Designing a nanobody against a VapC toxin from Nostoc

Charged groups give up favorable contact with water when an interface buries them, so a binder has to offer something in return. That is the problem at this site on a VapC family toxin from Nostoc, part of a type II toxin-antitoxin system. The mostly helical surface mixes glutamate, aspartate and arginine with tyrosine, leucine and alanine, putting polar and oily chemistry side by side.

The target: MGKLPSKGRLMSNLVTDTHALIWYLEDSSRLSPAANQAFEECERGEIVIYIPTICLVEIIYLQEKGRISADMKSQLDAALIAGNSGMILANLTDQVVTTSDGATK

The starting nanobody: QVQLQESGGGLVQPGGSLRLSCAASGLLLFRRVMGWFRQAPGKEREFVAMIIISDGSTDYADSVKGRFTISRDNGKNTVYLQMDSLKPEDTAVYYCAAGFKSRRGLTSPSNADSWGQGTQVTVSS

Predicted complex (target, then binder):
Amino acid sequence: MGKLPSKGRLMSNLVTDTHALIWYLEDSSRLSPAANQAFEECERGEIVIYIPTICLVEIIYLQEKGRISADMKSQLDAALIAGNSGMILANLTDQVVTTSDGATK
Amino acid sequence: QVQLQESGGGLVQPGGSLRLSCAASGLLLFRRVMGWFRQAPGKEREFVAMIIISDGSTDYADSVKGRFTISRDNGKNTVYLQMDSLKPEDTAVYYCAAGFKSRRGLTSPSNADSWGQGTQVTVSS
Repeated sequence: MGKLPSKGRLMSNLVTDTHALIWYLEDSSRLSPAANQAFEECERGEIVIYIPTICLVEIIYLQEKGRISADMKSQLDAALIAGNSGMILANLTDQVVTTSDGATK
Repeated sequence: QVQLQESGGGLVQPGGSLRLSCAASGLLLFRRVMGWFRQAPGKEREFVAMIIISDGSTDYADSVKGRFTISRDNGKNTVYLQMDSLKPEDTAVYYCAAGFKSRRGLTSPSNADSWGQGTQVTVSS
């Protein structure tokens, strides 16, 4: 689980996980109020939220299985391509590999 | 941040129709309420219509109910306002606006966090 839902107090840089991102996109009550506020602050340009590249892979898989809509993925892609959403794609693959001291996921 | 671009305004005779478009970039539209306001010369900006992107539910100002229809094309990140049976009273600059669903919709200009530059609609013989 990313640090986003419980630590939105710092108002600087946050990392989301796949569930939090999906819950935000769905307007799900499962997303904590603090995480929802952080995403809205991000879209207003007040903070940055990093999206690990694995989250996009997982979202593509879920779309292929019909568990999330094509519209949701398309809107996310358009926002990332435009580059002004406050959400930044981050490649964490090399970091995960190099921190092998029991942190493998 | 959010960029909204209106198009489709123009001059039309009473009883005519126009379709306005609002293209959005940089938005996660699924989280948004989108809508239209209008401003006639010497008047304040007034609510026209709104749509909640996630479920398609709509609301309209009483003055346009039955004549105007707001719709969305989520694949193109675009919201439309179909304006039928236009009257001289509909003459105004029409503005696209965006807000968050949690702000009780877009019936007040203060609930918008993003605005387009406006497109002129003139209804005259």

Residues are numbered sequentially along each chain, without an antibody numbering scheme. Every structure here is a prediction, and every binding outcome is computed from those structures rather than measured.

The starting nanobody meets the target mainly through two loops, CDR1 and CDR3. All changes are to the nanobody, and each variant is compared with the parent sequence, meaning the best design so far.

Q: Arg103 in CDR3 sits close to the target's Arg44. What does Arg103Ser do?

A: The variant is predicted to bind more tightly and becomes the parent sequence. Ser103 makes no lasting contact, so the gain probably comes from removing repulsion between positive charges. In CDR1, Phe30 gains contact with target Glu26, while Leu28 loses a backbone hydrogen bond to target Glu43.

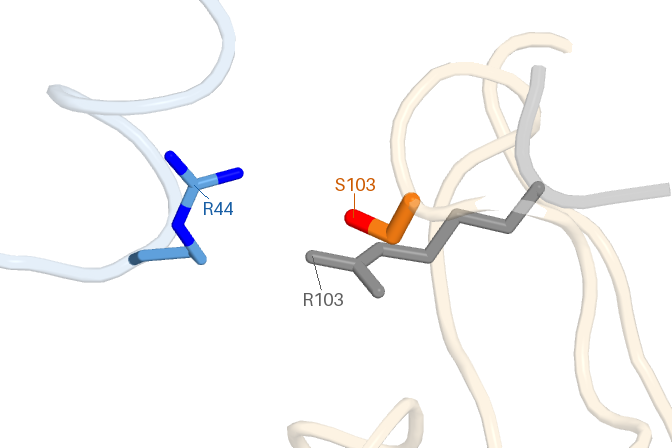
Arg103Ser beside target Arg44, with the old side chain in gray, the new one in orange and the target in blue. Each close-up shows one of several predicted models, with close polar atoms joined by dashes; the discussion ignores those that don't recur across predictions.

Q: Phe30 in CDR1 rests against the target's Glu26 and Asp27. How does Phe30Asn fare?

A: Predicted affinity is about the same, and the parent sequence stays. Asn30 hydrogen bonds to the backbone of target Leu25, which may make up for the lost ring contacts.

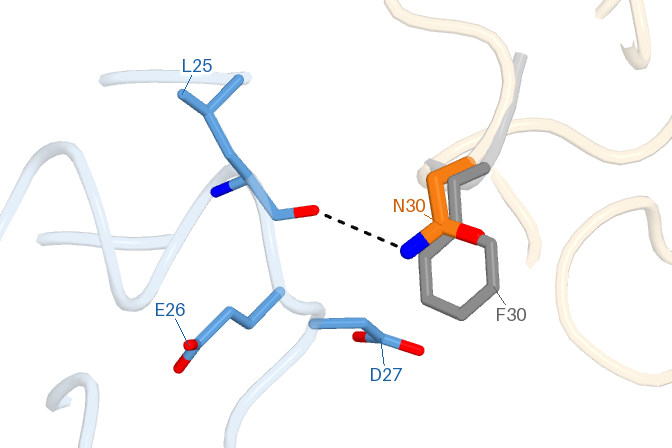
Phe30Asn near target Leu25, Glu26 and Asp27.

Q: Phe100 in CDR3 lies against the target's Glu40, Glu43 and Arg44. What if Phe100Asp is paired with Phe30Tyr, at the ring beside target Glu26 and Asp27?

A: The pair is predicted to be very harmful and is dropped. No reliable binding arrangement emerges. Aspartate would bring negative charge close to the glutamates, a plausible cause, though the tyrosine's share is unknown.

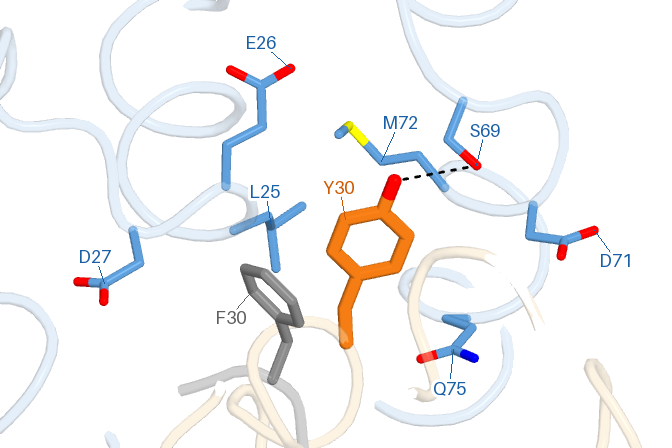
Phe30Tyr among target residues including Leu25, Glu26, Asp27 and Gln75.

Q: Gly26 in CDR1 only grazes the target's Asn84. What comes of Gly26His?

A: Predicted affinity is essentially unchanged, so the parent sequence stands. The nanobody shifts, and His26 hydrogen bonds to the backbone of target Cys42, Asn84 and Ser85 while touching Glu43 and Gly45. The nanobody's Gln1 and Val2 also gain backbone bonds. However, its Lys101 loses a salt bridge to target Asp27 and its Phe30 leaves target Glu26, so gains and losses seem to cancel.

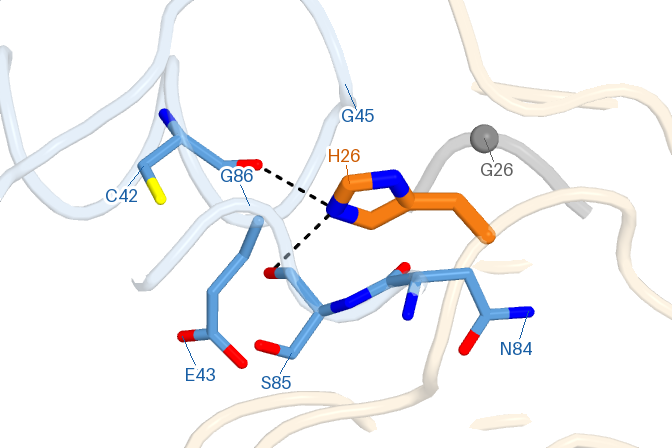
Gly26His near target Cys42, Asn84 and Ser85, with the old binder laid onto the new pose.

Q: Leu27 in CDR1 brushes target Gln75, Phe30 touches target Glu26 and Asp27, and Phe100 covers target Glu40, Glu43 and Arg44. What about Leu27Phe, Phe30Leu and Phe100Tyr together?

A: This variant is predicted to bind more weakly and is set aside. Its position on the target is uncertain, so contacts cannot explain the result, but even these fairly conservative changes are costly in combination.

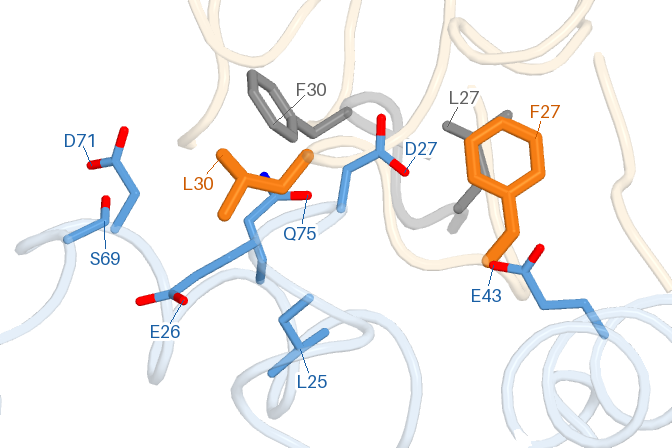
Phe30Leu and Leu27Phe near target Glu26, Asp27, Glu43 and Gln75.

Q: Leu28 in CDR1 nestles against the target's Tyr24, Leu25 and Glu43. What is the effect of Leu28Asn?

A: Predicted affinity is far lower, and leucine stays. The model no longer places the nanobody with confidence. Asparagine is close to leucine in size but polar, which suggests that this largely oily patch needs a hydrophobic partner.

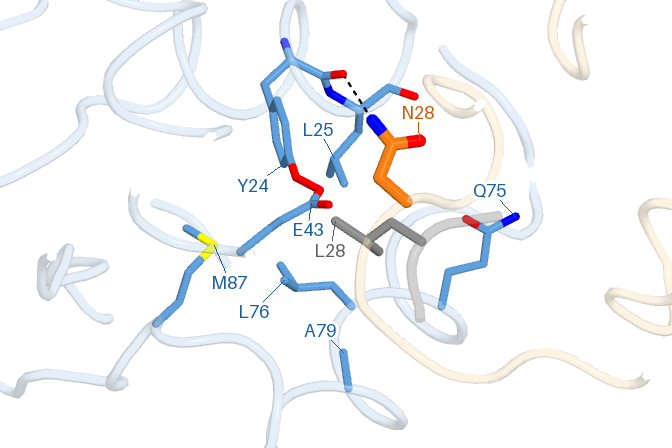
Leu28Asn near target Tyr24, Leu25, Glu43 and Met87.

Q: Ser102 in CDR3 hydrogen bonds to target Glu40, which Phe100 also touches, and Phe30 lies by target Glu26 and Asp27. What follows from Phe30Lys, Phe100Trp and Ser102Gln?

A: Together they are predicted to be very harmful, and none is kept. No dependable complex forms in the model. Larger side chains at both CDR3 positions might crowd the helix carrying target Glu40, but the lysine could also contribute.

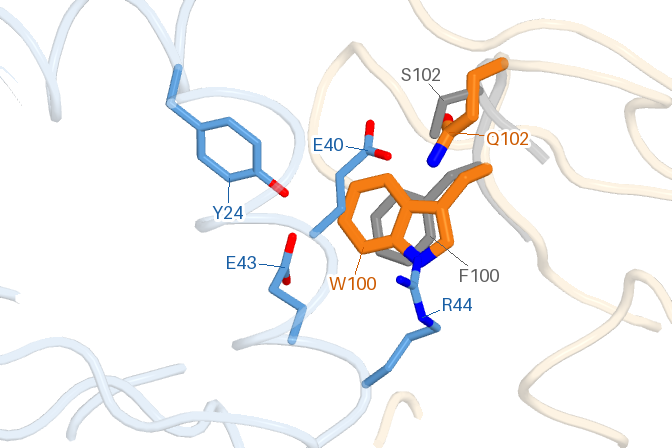
Phe100Trp and Ser102Gln near target Glu40, Glu43 and Arg44, with the variant laid onto the earlier pose.

Q: Arg31 in CDR1 forms salt bridges with the target's Asp27 and Glu40 and hydrogen bonds to its Asn36 and Tyr24 backbone. What happens when Arg31Pro joins Leu28Phe, at the contact with target Tyr24, Leu25 and Glu43?

A: Predicted affinity is lower, and the parent sequence is retained. The binding geometry is unresolved. Proline cannot supply arginine's charge or hydrogen bonds, and phenylalanine may fit the patch poorly, so either could be responsible.

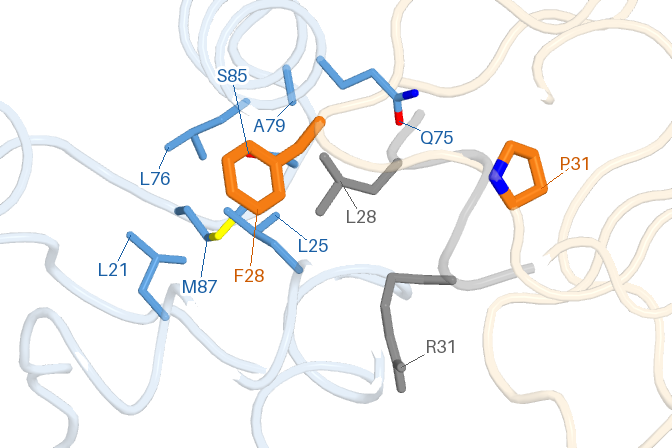
Leu28Phe and Arg31Pro with target residues including Leu25, Leu76 and Met87, the variant laid onto the earlier pose.

Q: Gly26 and Leu29 in CDR1 lightly touch target Asn84 and Gln75, respectively, while Ser102 bonds to target Glu40. How do Gly26His, Leu29Phe and Ser102His do together?

A: The variant is predicted to bind much more tightly, and all three changes enter the parent sequence. His26 now rests on target Ala82. Phe29 hydrogen bonds through its backbone to target Gln75, which also gains a bond from the nanobody's Asn77. His102 lies against target Asn36 and Glu40, with a backbone bond to the latter. Both loops appear better seated, but no single change can be credited, and Gly26His alone is predicted to be merely harmless.

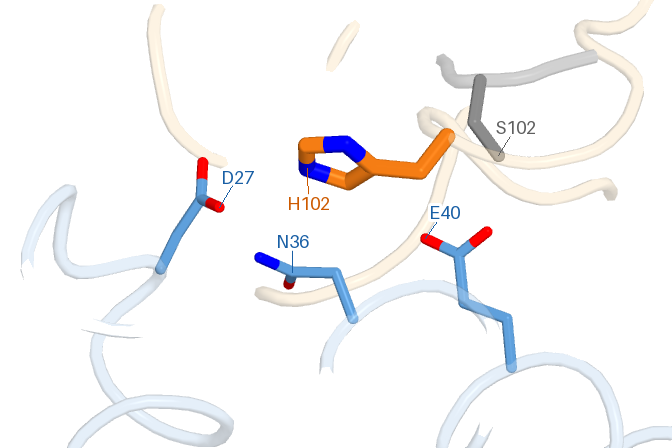
Ser102His near target Asp27, Asn36 and Glu40.

Q: Leu28 now contacts the target's Leu25, Glu43, Gln75 and Ala79, Phe29 bonds to its Gln75, and Arg104 in CDR3 sits near its Arg44. What do Leu28Tyr, Phe29Tyr and Arg104Ala bring?

A: Much lower predicted affinity rules this variant out, and it has no trustworthy placement. Removing a like charge should help in principle, but any benefit may be overwhelmed by putting a bulky, more polar tyrosine on the oily patch.

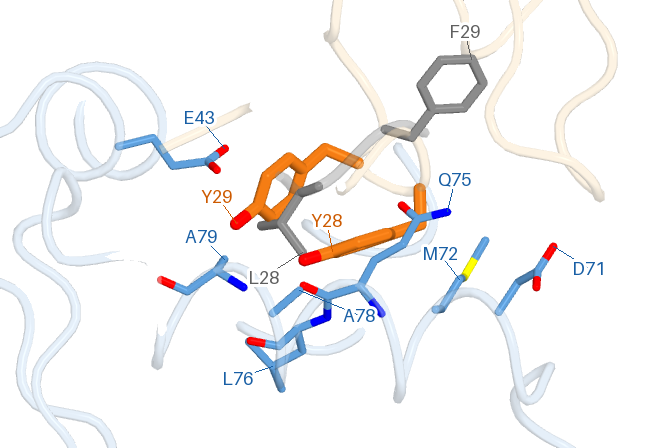
Leu28Tyr and Phe29Tyr near target Glu43, Gln75 and Ala79, with the variant laid onto the earlier pose.

Q: In CDR3, Phe100 covers target Glu40, Glu43 and Arg44, His102 touches target Asn36 and Glu40, and Asp113 leans on target Arg44. What results from Phe100Arg, His102Ser and Asp113Trp?

A: The nanobody is predicted to bind far more weakly, so the changes are discarded. The model finds no convincing fit. Adding a positive charge and removing a negative one beside target Arg44 may be unfavorable, as may losing the ring contacts.

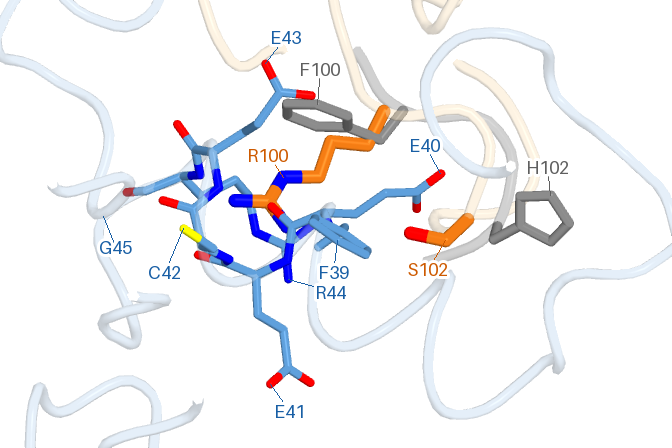
Phe100Arg and His102Ser near target Glu40, Glu43 and Arg44, with the variant laid onto the earlier pose.

Q: Leu28 sits against the target's Leu25, Glu43, Gln75 and Ala79, and Phe30 now touches its Glu26 and Met72. What about Leu28Ile with Phe30Asn?

A: Predicted affinity is higher, making this the new parent sequence. Ile28 keeps leucine's contacts and adds target Tyr24 and Met87. Asn30 bonds to the backbone of target Leu25 and, through its own backbone, to target Gln75. His26 reaches target Ile81, although Asn77 loses its bond and His102 its packing against target Glu40. A snugger CDR1 probably outweighs those losses.

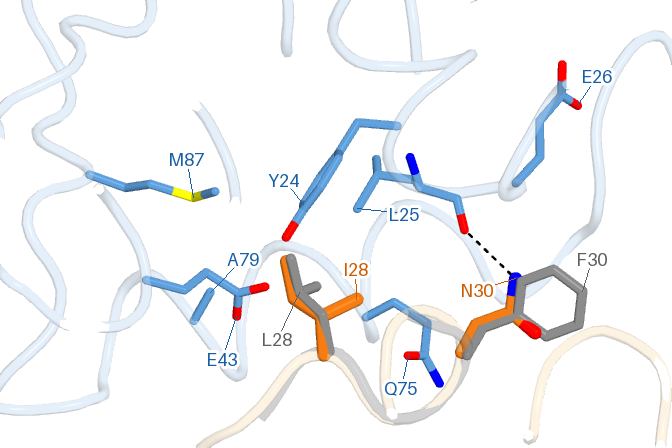
Leu28Ile and Phe30Asn near target Tyr24, Leu25, Gln75 and Met87.

Q: Arg32 in CDR1 skims the target's Glu43, Phe100 covers its Glu40, Glu43 and Arg44, and His102 engages its Asp27, Asn36 and Glu40. How do Arg32Asn, Phe100Arg and His102Asn fare?

A: They are predicted to be strongly harmful and are not adopted. No clear docking arrangement appears. Despite the nearby glutamates, arginine may be a poor substitute for a flat ring at position 100, though again it is not tested alone.

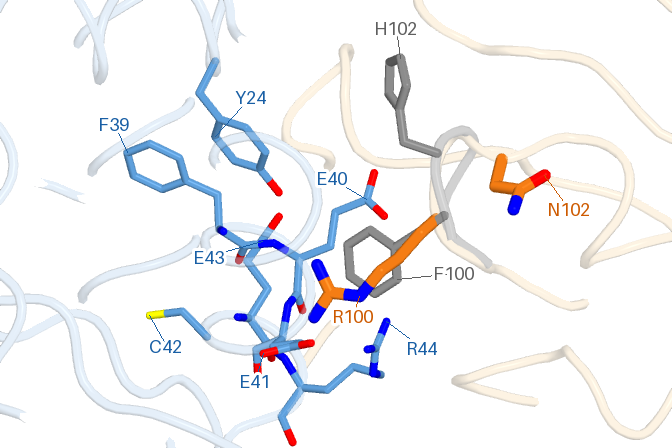
Phe100Arg and His102Asn near target Glu40, Glu43 and Arg44, with the variant laid onto the earlier pose.

Q: Ile28 touches the target's Tyr24, Leu25, Glu43, Gln75, Ala79 and Met87. What does the reversal Ile28Leu do?

A: It is predicted to bind more weakly, so isoleucine stays. Leu28 misses target Gln75 and Met87, His26 loses target Ile81, and Asn30 loses its backbone bond to target Gln75. This isolates a predicted benefit of isoleucine in this background. The two side chains are isomers, so branching next to the backbone likely suits the patch and helps position the loop.

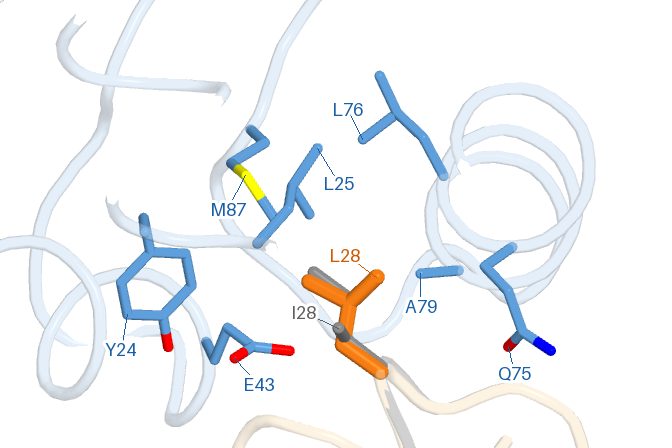
Ile28Leu near target Tyr24, Leu25, Gln75 and Met87.

Q: Arg31 pairs with the target's Asp27 and Glu40, Arg32 just reaches its Glu43, and His102 contacts its Asp27, Asn36 and Glu40. What comes of Arg31Phe, Arg32Tyr and His102Tyr?

A: Predicted affinity is much lower, and the parent sequence holds. The modelled placement is unreliable. Replacing positive charges with neutral rings at an acidic surface is a likely cause, though the individual effects cannot be separated.

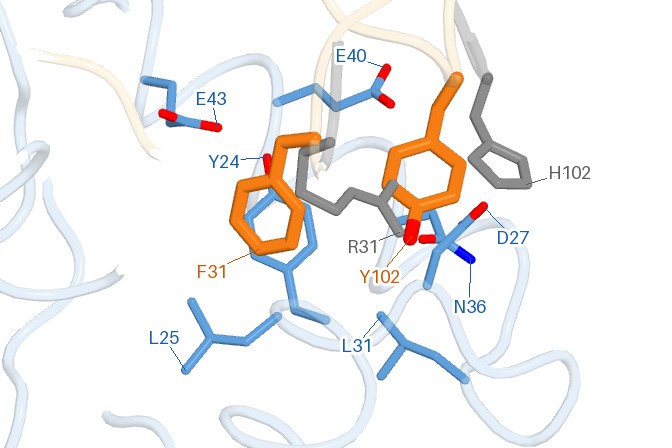
Arg31Phe and His102Tyr near target Asp27, Asn36 and Glu40, with the variant laid onto the earlier pose.

Q: Ile28 fills the patch around target Leu25 and Met87, Phe29 bonds to target Gln75, and His102 engages target Asp27, Asn36 and Glu40. What do Ile28Thr, Phe29Ile and His102Gly do?

A: This variant is predicted to bind far more weakly and is left behind, with no well-defined complex to inspect. Threonine branches like isoleucine but is smaller and polar, and glycine has no side chain, so both loops may lose their hold.

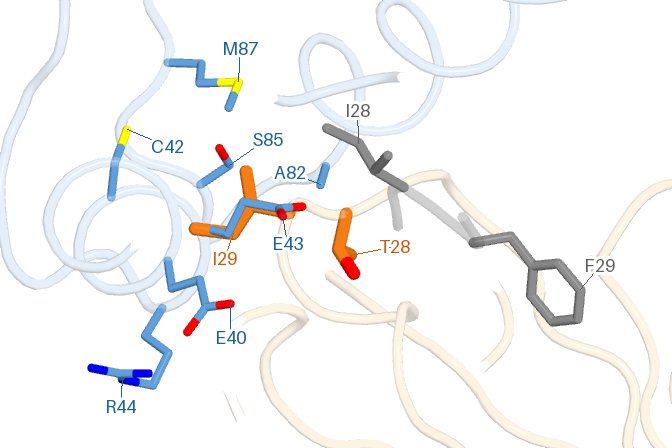
Ile28Thr and Phe29Ile with target residues including Glu43, Ala82 and Met87, the variant laid onto the earlier pose.

Q: Leu27 has only glancing contact with the target's Ala78, while Asn30 bonds to its Leu25 backbone and Gln75. What is the effect of Leu27Phe with Asn30Ser?

A: The pair is predicted to be harmful and is not kept. Ser30 preserves asparagine's hydrogen bonds, Phe27 merely brushes target Glu43, Gln75 and Ala78, and His102 regains packing on target Glu40. These contacts do not explain the decline.

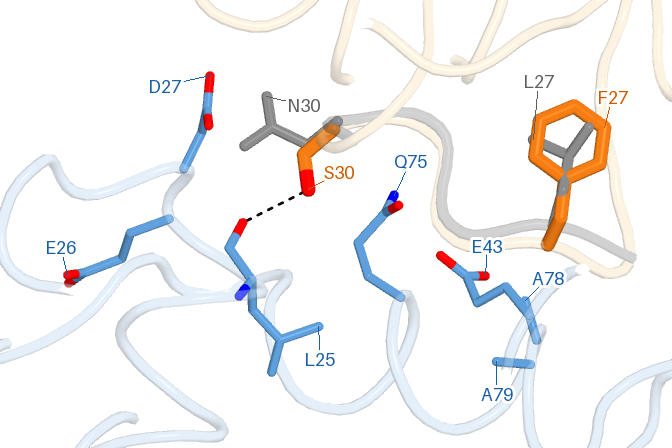
Asn30Ser and Leu27Phe near target Leu25, Gln75 and Ala78.

The best design overall carries Gly26His, Leu28Ile, Leu29Phe, Phe30Asn, Ser102His and Arg103Ser. Its interface is modelled with confidence, and it is predicted to bind much more tightly than the starting nanobody.

The final sequence: QVQLQESGGGLVQPGGSLRLSCAASHLIFNRRVMGWFRQAPGKEREFVAMIIISDGSTDYADSVKGRFTISRDNGKNTVYLQMDSLKPEDTAVYYCAAGFKHSRGLTSPSNADSWGQGTQVTVSS

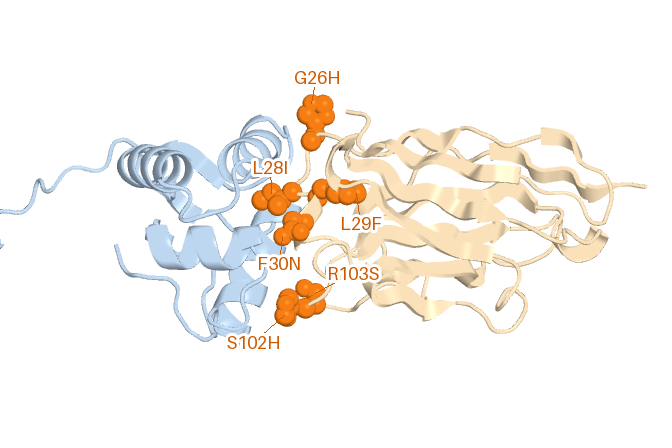
The whole final complex, with the target in pale blue, the binder in pale orange and side chains that differ from the start as orange spheres.

In CDR1, the predictions favor a compact hydrophobic side chain at position 28, with isoleucine preferred to leucine against target Tyr24, Leu25, Ala79 and Met87. Around it, the nanobody's His26 rests on target Ile81 and Ala82, while Phe29 and Asn30 hold target Gln75 through their backbones. The acidic part of the target, Asp27 and Glu40, is met by positive charges and hydrogen bond donors: the nanobody's Arg31, Lys101 and His102.

In CDR3, the predictions favor keeping Phe100 across target Glu40, Glu43 and Arg44. Beside that arginine they favor a small neutral residue at position 103, where serine ultimately hydrogen bonds to target Glu40 and Arg44, and the nanobody's Asp113 supplies a salt bridge.

The clearest things to avoid are a polar side chain at nanobody position 28 and a positive charge at 103. Rings at 28 and replacements for Arg31 or Phe100 also look unfavorable in the predictions, but that evidence is weaker because they always come with other changes.